# Fitting a minibinder to an RNA 2',3'-cyclic phosphodiesterase

The surface this binder covers is a stretch of strands and loops where lysines and arginines mingle with aromatic side chains. It belongs to an RNA 2',3'-cyclic phosphodiesterase from Bacilli, and the binder is a 63-residue miniprotein.

Target sequence: MSGAPHYFIGIHLPEELQNYFSKWQEALTNKLPYKQWYNKKDLHITLKFLGAMEEEKLDMLSESLLSAKNFSSFDIQLGGIGTFGNPTKPRVLWAGVQKNDRLEELHHLVEQRAAQLGFPKENRIYRPHITLAKRWKAHPQEDYTDSLTNIQKQYTETKIMHVGEVIVFQIHPGRKQKYEPVKTYVLRKVSNS

Starting binder: MLKLGDNDGELYEVDFYIKNGEKRVSYKDPDGETADVTLDEFVDEVFGNAYAYAEAILEDYLQ

Here is the predicted structure of the unmutated complex.
């Protein structure tokens, strides 16, 4: 990995929802054997990972993303627990983002603007989520299959989140809070409420 | 073997290869735990929605 700073484009969770999902993390940290639980202030929905870039390319991307200001703000529903990886010892635990056509359109806008600057275009279906924990570390004799099933049945409440900003985050490895907003794009306020 | 930083800058030791037509990744995570998975699974576990980014790096390394 080059020594240049690394970035991603994402959606920040407001403090109320950071606190809400932090309570999920607090309840689950004693039940599931994850090495890393995200700082609540780093909880986010990724739109596109960009990787390393120099300041000039960041400036070009920032200019290209100005069109996000014409995108109308919208609401999404958050909730549910899911996993990535081996279903009996999944390496990633996440809170869900329910399907939303406006979020898919916003993701497409971001993909298009990044592609114009040479960032690789994603071919897989976009799967928005909020990572809560990662890096499974199970004792060899422990089986968490029933616990995972029960947790997924228990954590079904949803919350509405207003998406009013798109943010370019810089990643600071080694910090307690790792993600720094370096550009913020305020979406257009819906006028026909 | 490639050292690859994840979204948090933590280093994975990775080897990318093709077996029976399938793109696969053998990796050691920052805690020393190892796995051998498909490229799709590796991306889900390490990079989330960044399949194209990860694939580009890994295929460039293979060449």
């Amino acid at each position: 990995m080059s020594g240049a700073p690394h970035y991603f484009i994402g959606i920040h969770l407001p403090e109320e929802l950071q606190n809400y999902f932090s309570k999920w993390q607090e309840a689950l940290t004693n039940k599931l054997p994850y090495k890393q639980w995200y700082n609540k202030k780093d909880l986010h929905i990724t739109l596109k990972f960009l990787g390393a870039m120099e300041e000039e390319k960041l400036d070009m991307l920032s200019e290209s993303l100005l069109s996000a200001k014409n995108f109308s703000s919208f609401d999404i529903q958050l909730g549910g627990i899911g996993t990535f990886g081996n279903p009996t010892k999944p390496r990633v635990l996440w809170a869900g983002v329910q399907k939303n056509d406006r979020l898919e359109e916003l993701h497409h806008l971001v993909e298009q603007r990044a592609a114009q600057l040479g960032f690789p275009k994603e071919n897989r279906i976009y799967r928005p989520h909020i990572t809560l924990a990662k890096r499974w570390k199970a004792h060899p004799q422990e089986d968490y299959t029933d616990s995972l099933t029960n947790i997924q049945k228990q954590y079904t409440e949803t919350k509405i989140m207003h998406v009013g900003e798109v943010i370019v985050f810089q990643i600071h490895p080694g910090r307690k809070q790792k993600y720094e907003p370096v550009k913020t794009y305020v979406l257009r306020k819906v006028s026909n409420s | 073997m490639l050292k690859l930083g994840d979204n948090d800058g933590e280093l994975y030791e990775v080897d990318f290869y093709i077996k029976n037509g399938e793109k696969r990744v053998s990796y050691k995570d920052p805690d020393g735990e190892t796995a051998d998975v498909t490229l799709d699974e590796f991306v889900d576990e390490v990079f989330g929605n960044a399949y194209a980014y990860a694939e580009a790096i890994l295929e460039d390394y293979l060449q």

All the structures and binding changes described here are a computer model's predictions, not measurements. Each step mutates the current lead, the best design so far, and is compared with it.

## The charged contacts

Step 1 is D to S at position 40, in the binder's first helix, and predicted affinity holds steady. D40 forms a salt bridge and a backbone hydrogen bond with target R124. Serine keeps the backbone bond and replaces the salt bridge with a hydrogen bond, so a neutral polar group seems sufficient. The starting design remains the current lead.

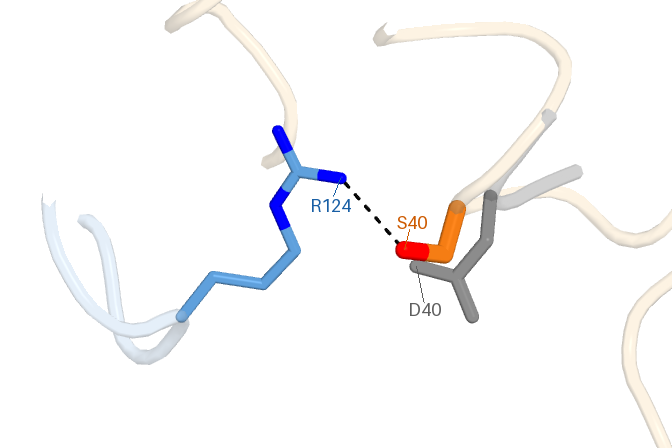
D to S at position 40 beside target R124, with the old side chain in gray, the new one in orange and target residues in blue. These views use one predicted model apiece and draw its polar contacts as dashes; the text goes by what most predictions agree on, which may be fewer bonds.

Step 2 pairs E to K at position 10, in the second strand, with D to N at position 31, in a loop. Computed binding goes down. Both original residues form salt bridges with target R135, and D31 also rests against target K35. Removing both acids and adding a positive charge plausibly suits this basic patch poorly, but the model cannot place the mutant reliably, so its contacts are unknown.

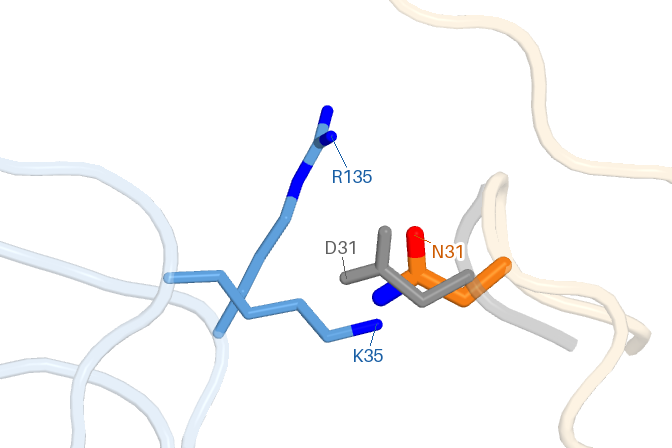
D to N at position 31, with target K35 and R135.

In step 3, D to E at position 6 and D to E at position 8 together decrease predicted affinity. Binder D6, in the first strand, and D8, in the following loop, both pair with target K134, and D8 hydrogen-bonds to target Q36, Y38 and Y179. Neither glutamate pairs with K134, and of those hydrogen bonds E8 keeps only the one to Q36, though it forms a salt bridge with target K178. The charges are unchanged, which suggests that side-chain length matters here.

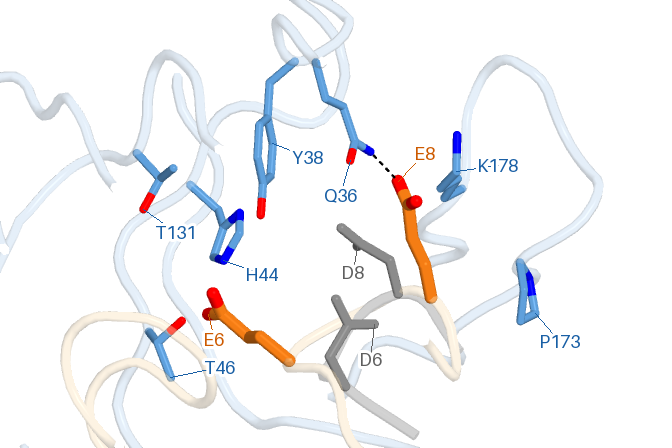
D to E at positions 6 and 8, with nearby target residues including Q36, Y38 and K178.

Step 4 combines D to W at position 8 with A to Q at position 52, in the second helix, and computed binding drops. Tryptophan lies against target Q36, Y38, K134 and K178 but makes none of the aspartate's polar bonds. Binder Q52 keeps alanine's contacts with target P120 and E122 and adds K121 and N123. The lost polar network is the likelier cause, though the pair leaves that unproven.

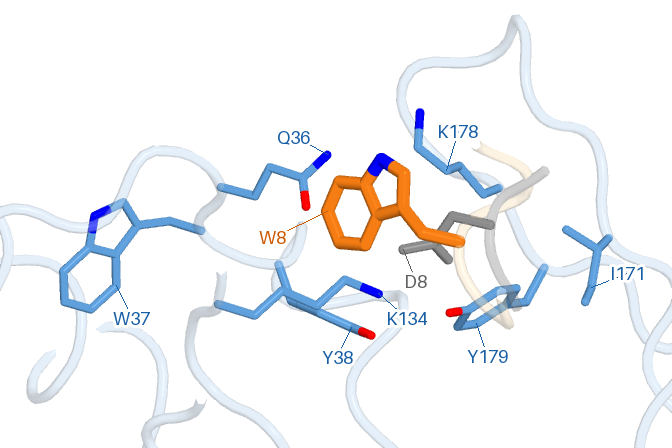
D to W at position 8, among target Q36, Y38, K134, K178 and Y179.

Step 5 brings L to D at position 4 and A to N at position 52, and predicted affinity decreases sharply. Binder L4, in the first strand, has no consistent contact with the target, while A52 sits against target P120 and E122. The mutant's placement is too uncertain for contacts to explain the result. A charge in place of leucine might disturb the binder's own fold, but that is conjecture.

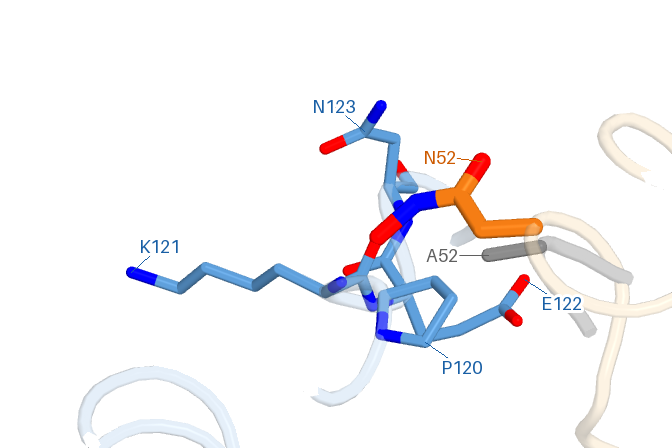
A to N at position 52, beside the target loop from P120 to N123.

## The strands facing R91 and W136

With step 6, E to Q at position 33, computed binding is essentially unchanged. The glutamate, in the binder's fourth strand, has no lasting partner on the target, whereas glutamine hydrogen-bonds to the backbone of target W136. The added bond brings no evident benefit, and the mutation is not kept.

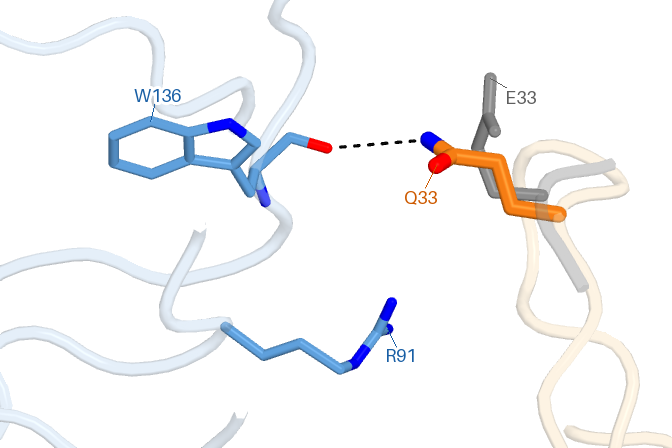
E to Q at position 33, with target R91 and W136.

Step 7 makes Y to W at position 27, in the third strand, and D to R at position 31. Predicted affinity stays level. Tryptophan still leans on target R91 but lacks tyrosine's hydrogen bond to it. Binder R31 puts positive charge near target R91 and R135, and the salt bridges from positions 10 and 31 to R135 disappear. New contacts may compensate, including a salt bridge from binder E33 to target R91. The current lead is unchanged.

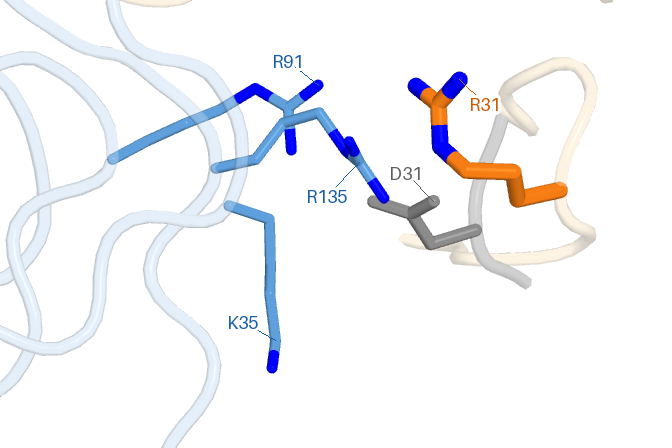
D to R at position 31, with target K35, R91 and R135.

Step 8 is A to F at position 35, in the fourth strand, and computed binding goes up. Alanine makes no regular contact, but phenylalanine reaches target R91 and packs against it. Arginine's long chain and flat tip offer a good surface for a ring, and the added packing probably explains the gain. This design becomes the current lead.

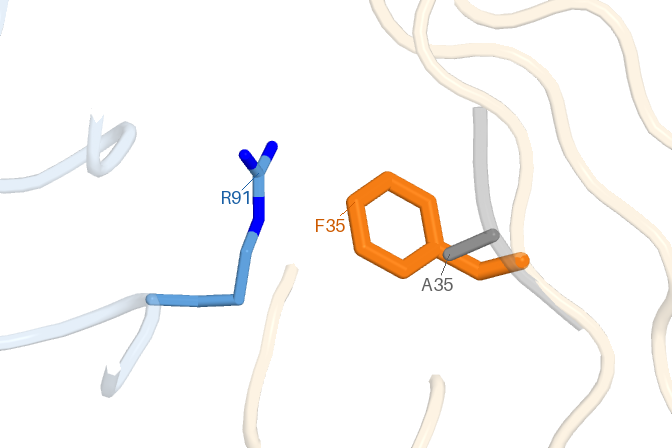
A to F at position 35, next to target R91.

## The helices and loops around F49 and F84

In step 9, Y to A at position 53 sends computed binding steeply down. The tyrosine, in the binder's second helix, lies against target F49 and G51, and alanine holds neither contact. A hydrogen bond appears between binder E55 and target N123 without making up the loss. As a lone mutation, this is good evidence that the ring's packing helps anchor the modelled interface.

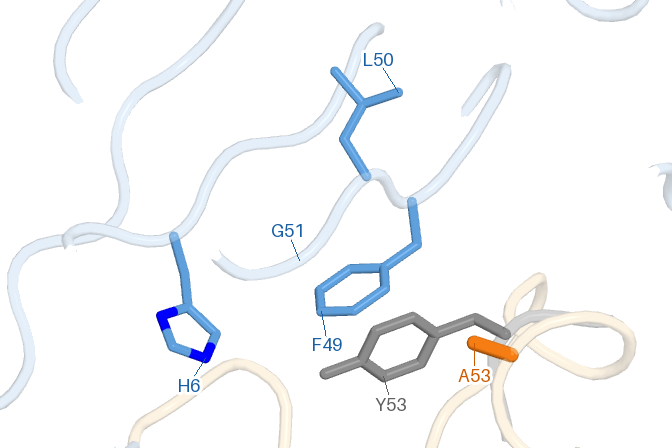
Y to A at position 53, with target H6, F49, L50 and G51.

Step 10 joins N to S at position 7, in a loop, with E to L at position 41, in the first helix. Predicted affinity increases substantially. Serine touches target F49, as asparagine does. Binder E41 has no stable contact, while leucine settles against target G85, whose lack of a side chain may leave room for a nonpolar neighbor. The backbone of binder Y53 also gains a hydrogen bond to target E122. The credit cannot be divided, and both mutations enter the current lead.

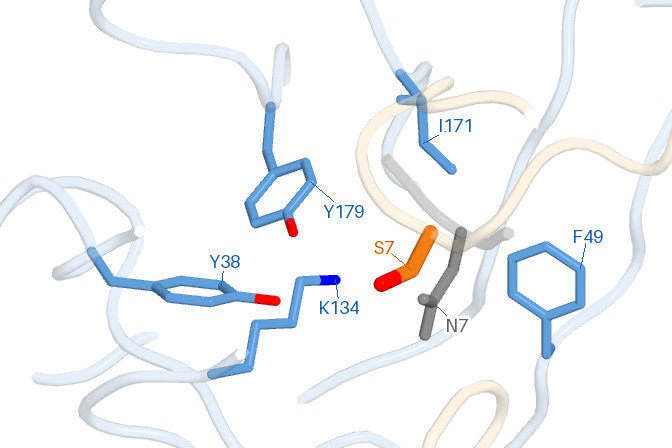
N to S at position 7, with target Y38, F49, K134, I171 and Y179.

Step 11 introduces G to A at position 5, in the first strand, and G to Q at position 48, in the loop between the helices. Computed binding rises. Position 5 only grazes the target with either residue. Binder G48 merely brushes target R127, but glutamine makes a backbone hydrogen bond to it and packs against target F84 and H129. Filling that space looks like the main benefit, although neither mutation is tested alone. Both are carried forward.

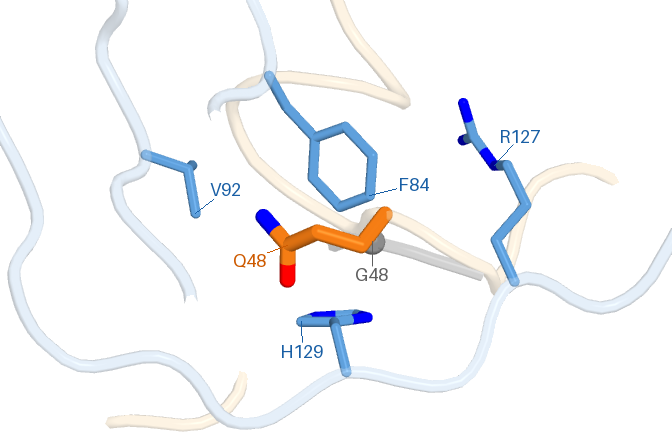
G to Q at position 48, among target F84, V92, R127 and H129.

Step 12, D to P at position 6 with Y to W at position 12, decreases predicted affinity. Tryptophan, in the second strand, presses on target R135, which tyrosine scarcely reaches. Proline gives up the salt bridge to target K134, and nearby binder D8 loses its hydrogen bonds to target Q36 and Y38. As in step 3, replacing D6 coincides with a disrupted network around D8.

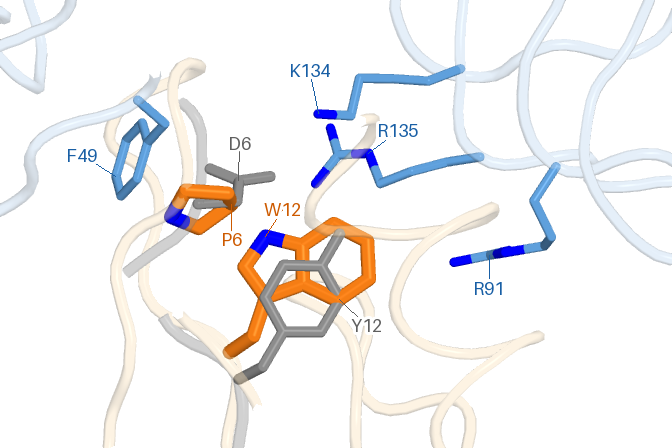
D to P at position 6 and Y to W at position 12, with target F49, R91, K134 and R135.

Step 13 couples E to V at position 33 with N to Y at position 49, and predicted affinity decreases by a wide margin. Position 33 has little contact to lose. Binder N49, in the loop between the helices, packs against target Y126 and R127 and hydrogen-bonds to the R127 backbone. Tyrosine still bonds to R127 but lies against target F84 and H129, while binder Q48 loses its hold on R127 and H129. The ring may be crowding its neighbor out, though the valine could also contribute.

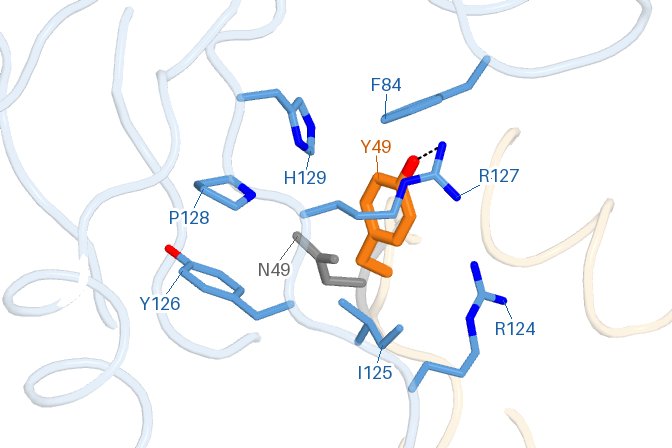
N to Y at position 49, with target F84 and the loop from R124 to H129.

For step 14, S to D at position 7 and A to L at position 52, computed binding goes down. Aspartate keeps serine's contacts with target F49 and Y179 and adds a salt bridge to target K134. Leucine retains target E122 but loses alanine's contact with P120, and binder Y53 slips off target L50. A bulkier residue at position 52 may shift the second helix enough to outweigh the new salt bridge.

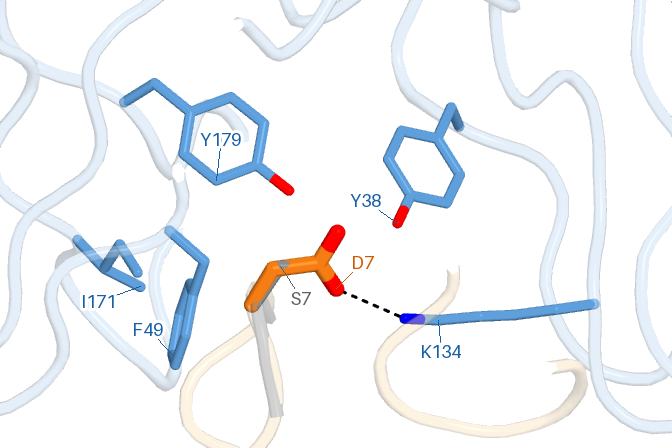
S to D at position 7, with target Y38, F49, K134, I171 and Y179.

Step 15 makes F to R at position 35 and F to L at position 47, in the first helix, with little change in predicted affinity. Arginine still packs against target R91 despite their like charges, and leucine takes over the contact with target F49. Reach may therefore matter more than aromatic character at position 35. The current lead keeps both phenylalanines.

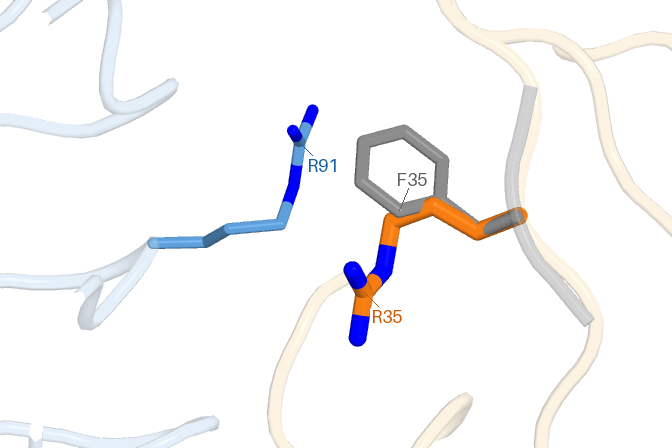
F to R at position 35, next to target R91.

Step 16 is F to Y at position 47, and computed binding stays about the same. Either ring rests on target F49, and the hydroxyl finds no hydrogen-bond partner on the target. This site appears to accept several largely nonpolar side chains, and F47 stays.

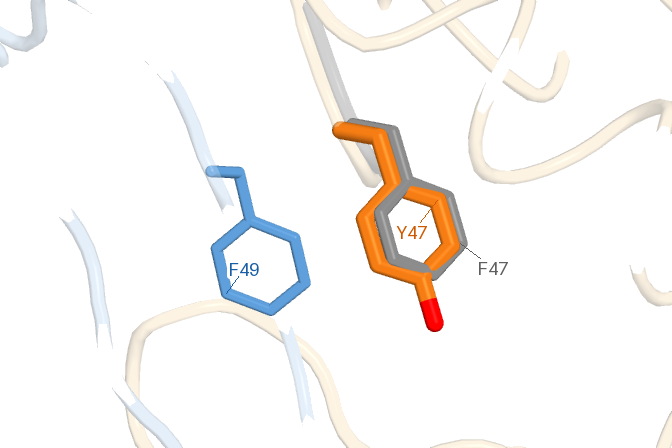
F to Y at position 47, next to target F49.

## The first helix beside R124 and R127

Step 17 combines E to M at position 33 with D to Q at position 44, in the first helix. Predicted affinity decreases. Methionine, like glutamate, hardly touches target W136. Binder D44 forms salt bridges with target R124 and R127, which glutamine exchanges for packing against target F84. Binder Q48 also loses its backbone hydrogen bond to R127. Either mutation could be responsible.

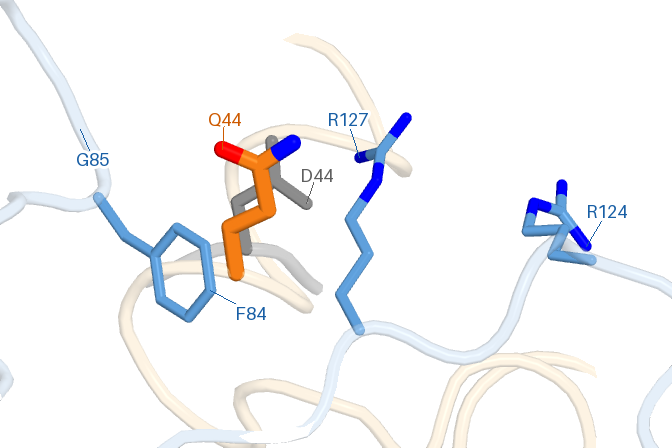
D to Q at position 44, with target F84, G85, R124 and R127.

In step 18, D to L at position 44 leaves computed binding about where it is. Leucine gives up the same salt bridges, and binder Q48 loses the same hydrogen bond, so those losses alone do not explain step 17. Leucine's nonpolar packing against target F84 may compensate, along with a new hydrogen bond from binder Y51 to target R124. The current lead retains D44.

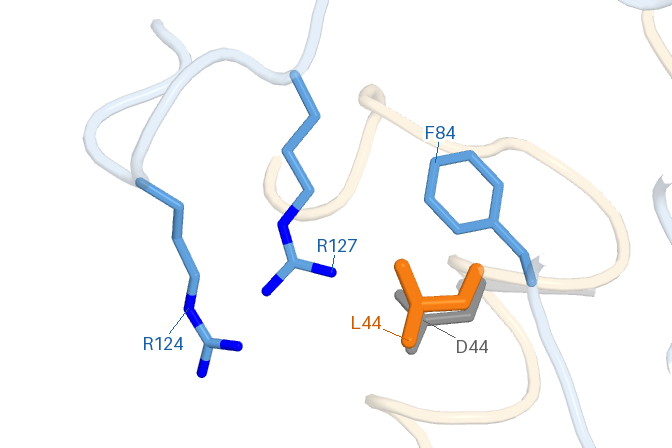
D to L at position 44, with target F84, R124 and R127.

## What this target wants

The best design overall is the one from step 11, carrying A5, S7, F35, L41 and Q48. Its predicted affinity is far higher than the starting binder's, and its interface is modelled with confidence.

Best design: MLKLADSDGELYEVDFYIKNGEKRVSYKDPDGETFDVTLDLFVDEVFQNAYAYAEAILEDYLQ

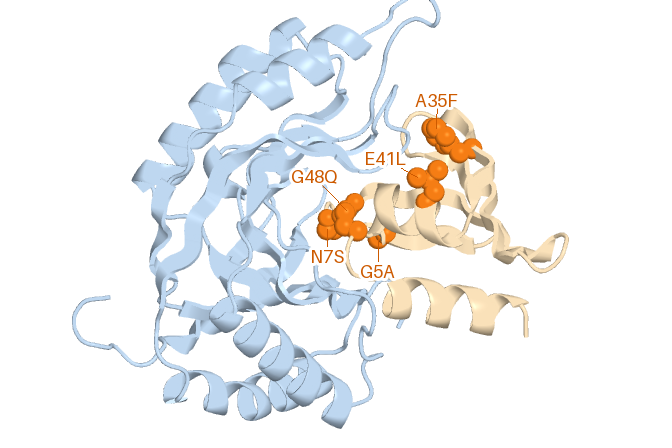
The whole complex, with the target in pale blue, the binder in pale orange and side chains that differ from the start as orange spheres.

The predictions favor a large ring at binder position 53, against target F49 and G51, and a side chain at position 35 long enough to reach target R91. They also favor L41 against target G85 and Q48 against target F84 and H129, although these arrive together with S7 and A5, respectively.

Among the polar contacts, the model prefers short acids at binder positions 6 and 8, around target K134, and asparagine at position 49, bonded to the backbone of target R127. Alanine appears to suit position 52, beside target P120 and E122. All of these preferences rest on paired mutations. Other sites are more forgiving: position 40 accepts serine, position 44 leucine, and position 47 tyrosine or, in a paired change, leucine.

The modelled results argue against trimming Y53 to alanine and, less directly, against replacing D6 or D8, enlarging positions 49 or 52, or putting an acid at position 4. Basic as this surface is, an extra salt bridge does not guarantee better computed binding. Every gain here includes new packing from a position that previously made little or no contact.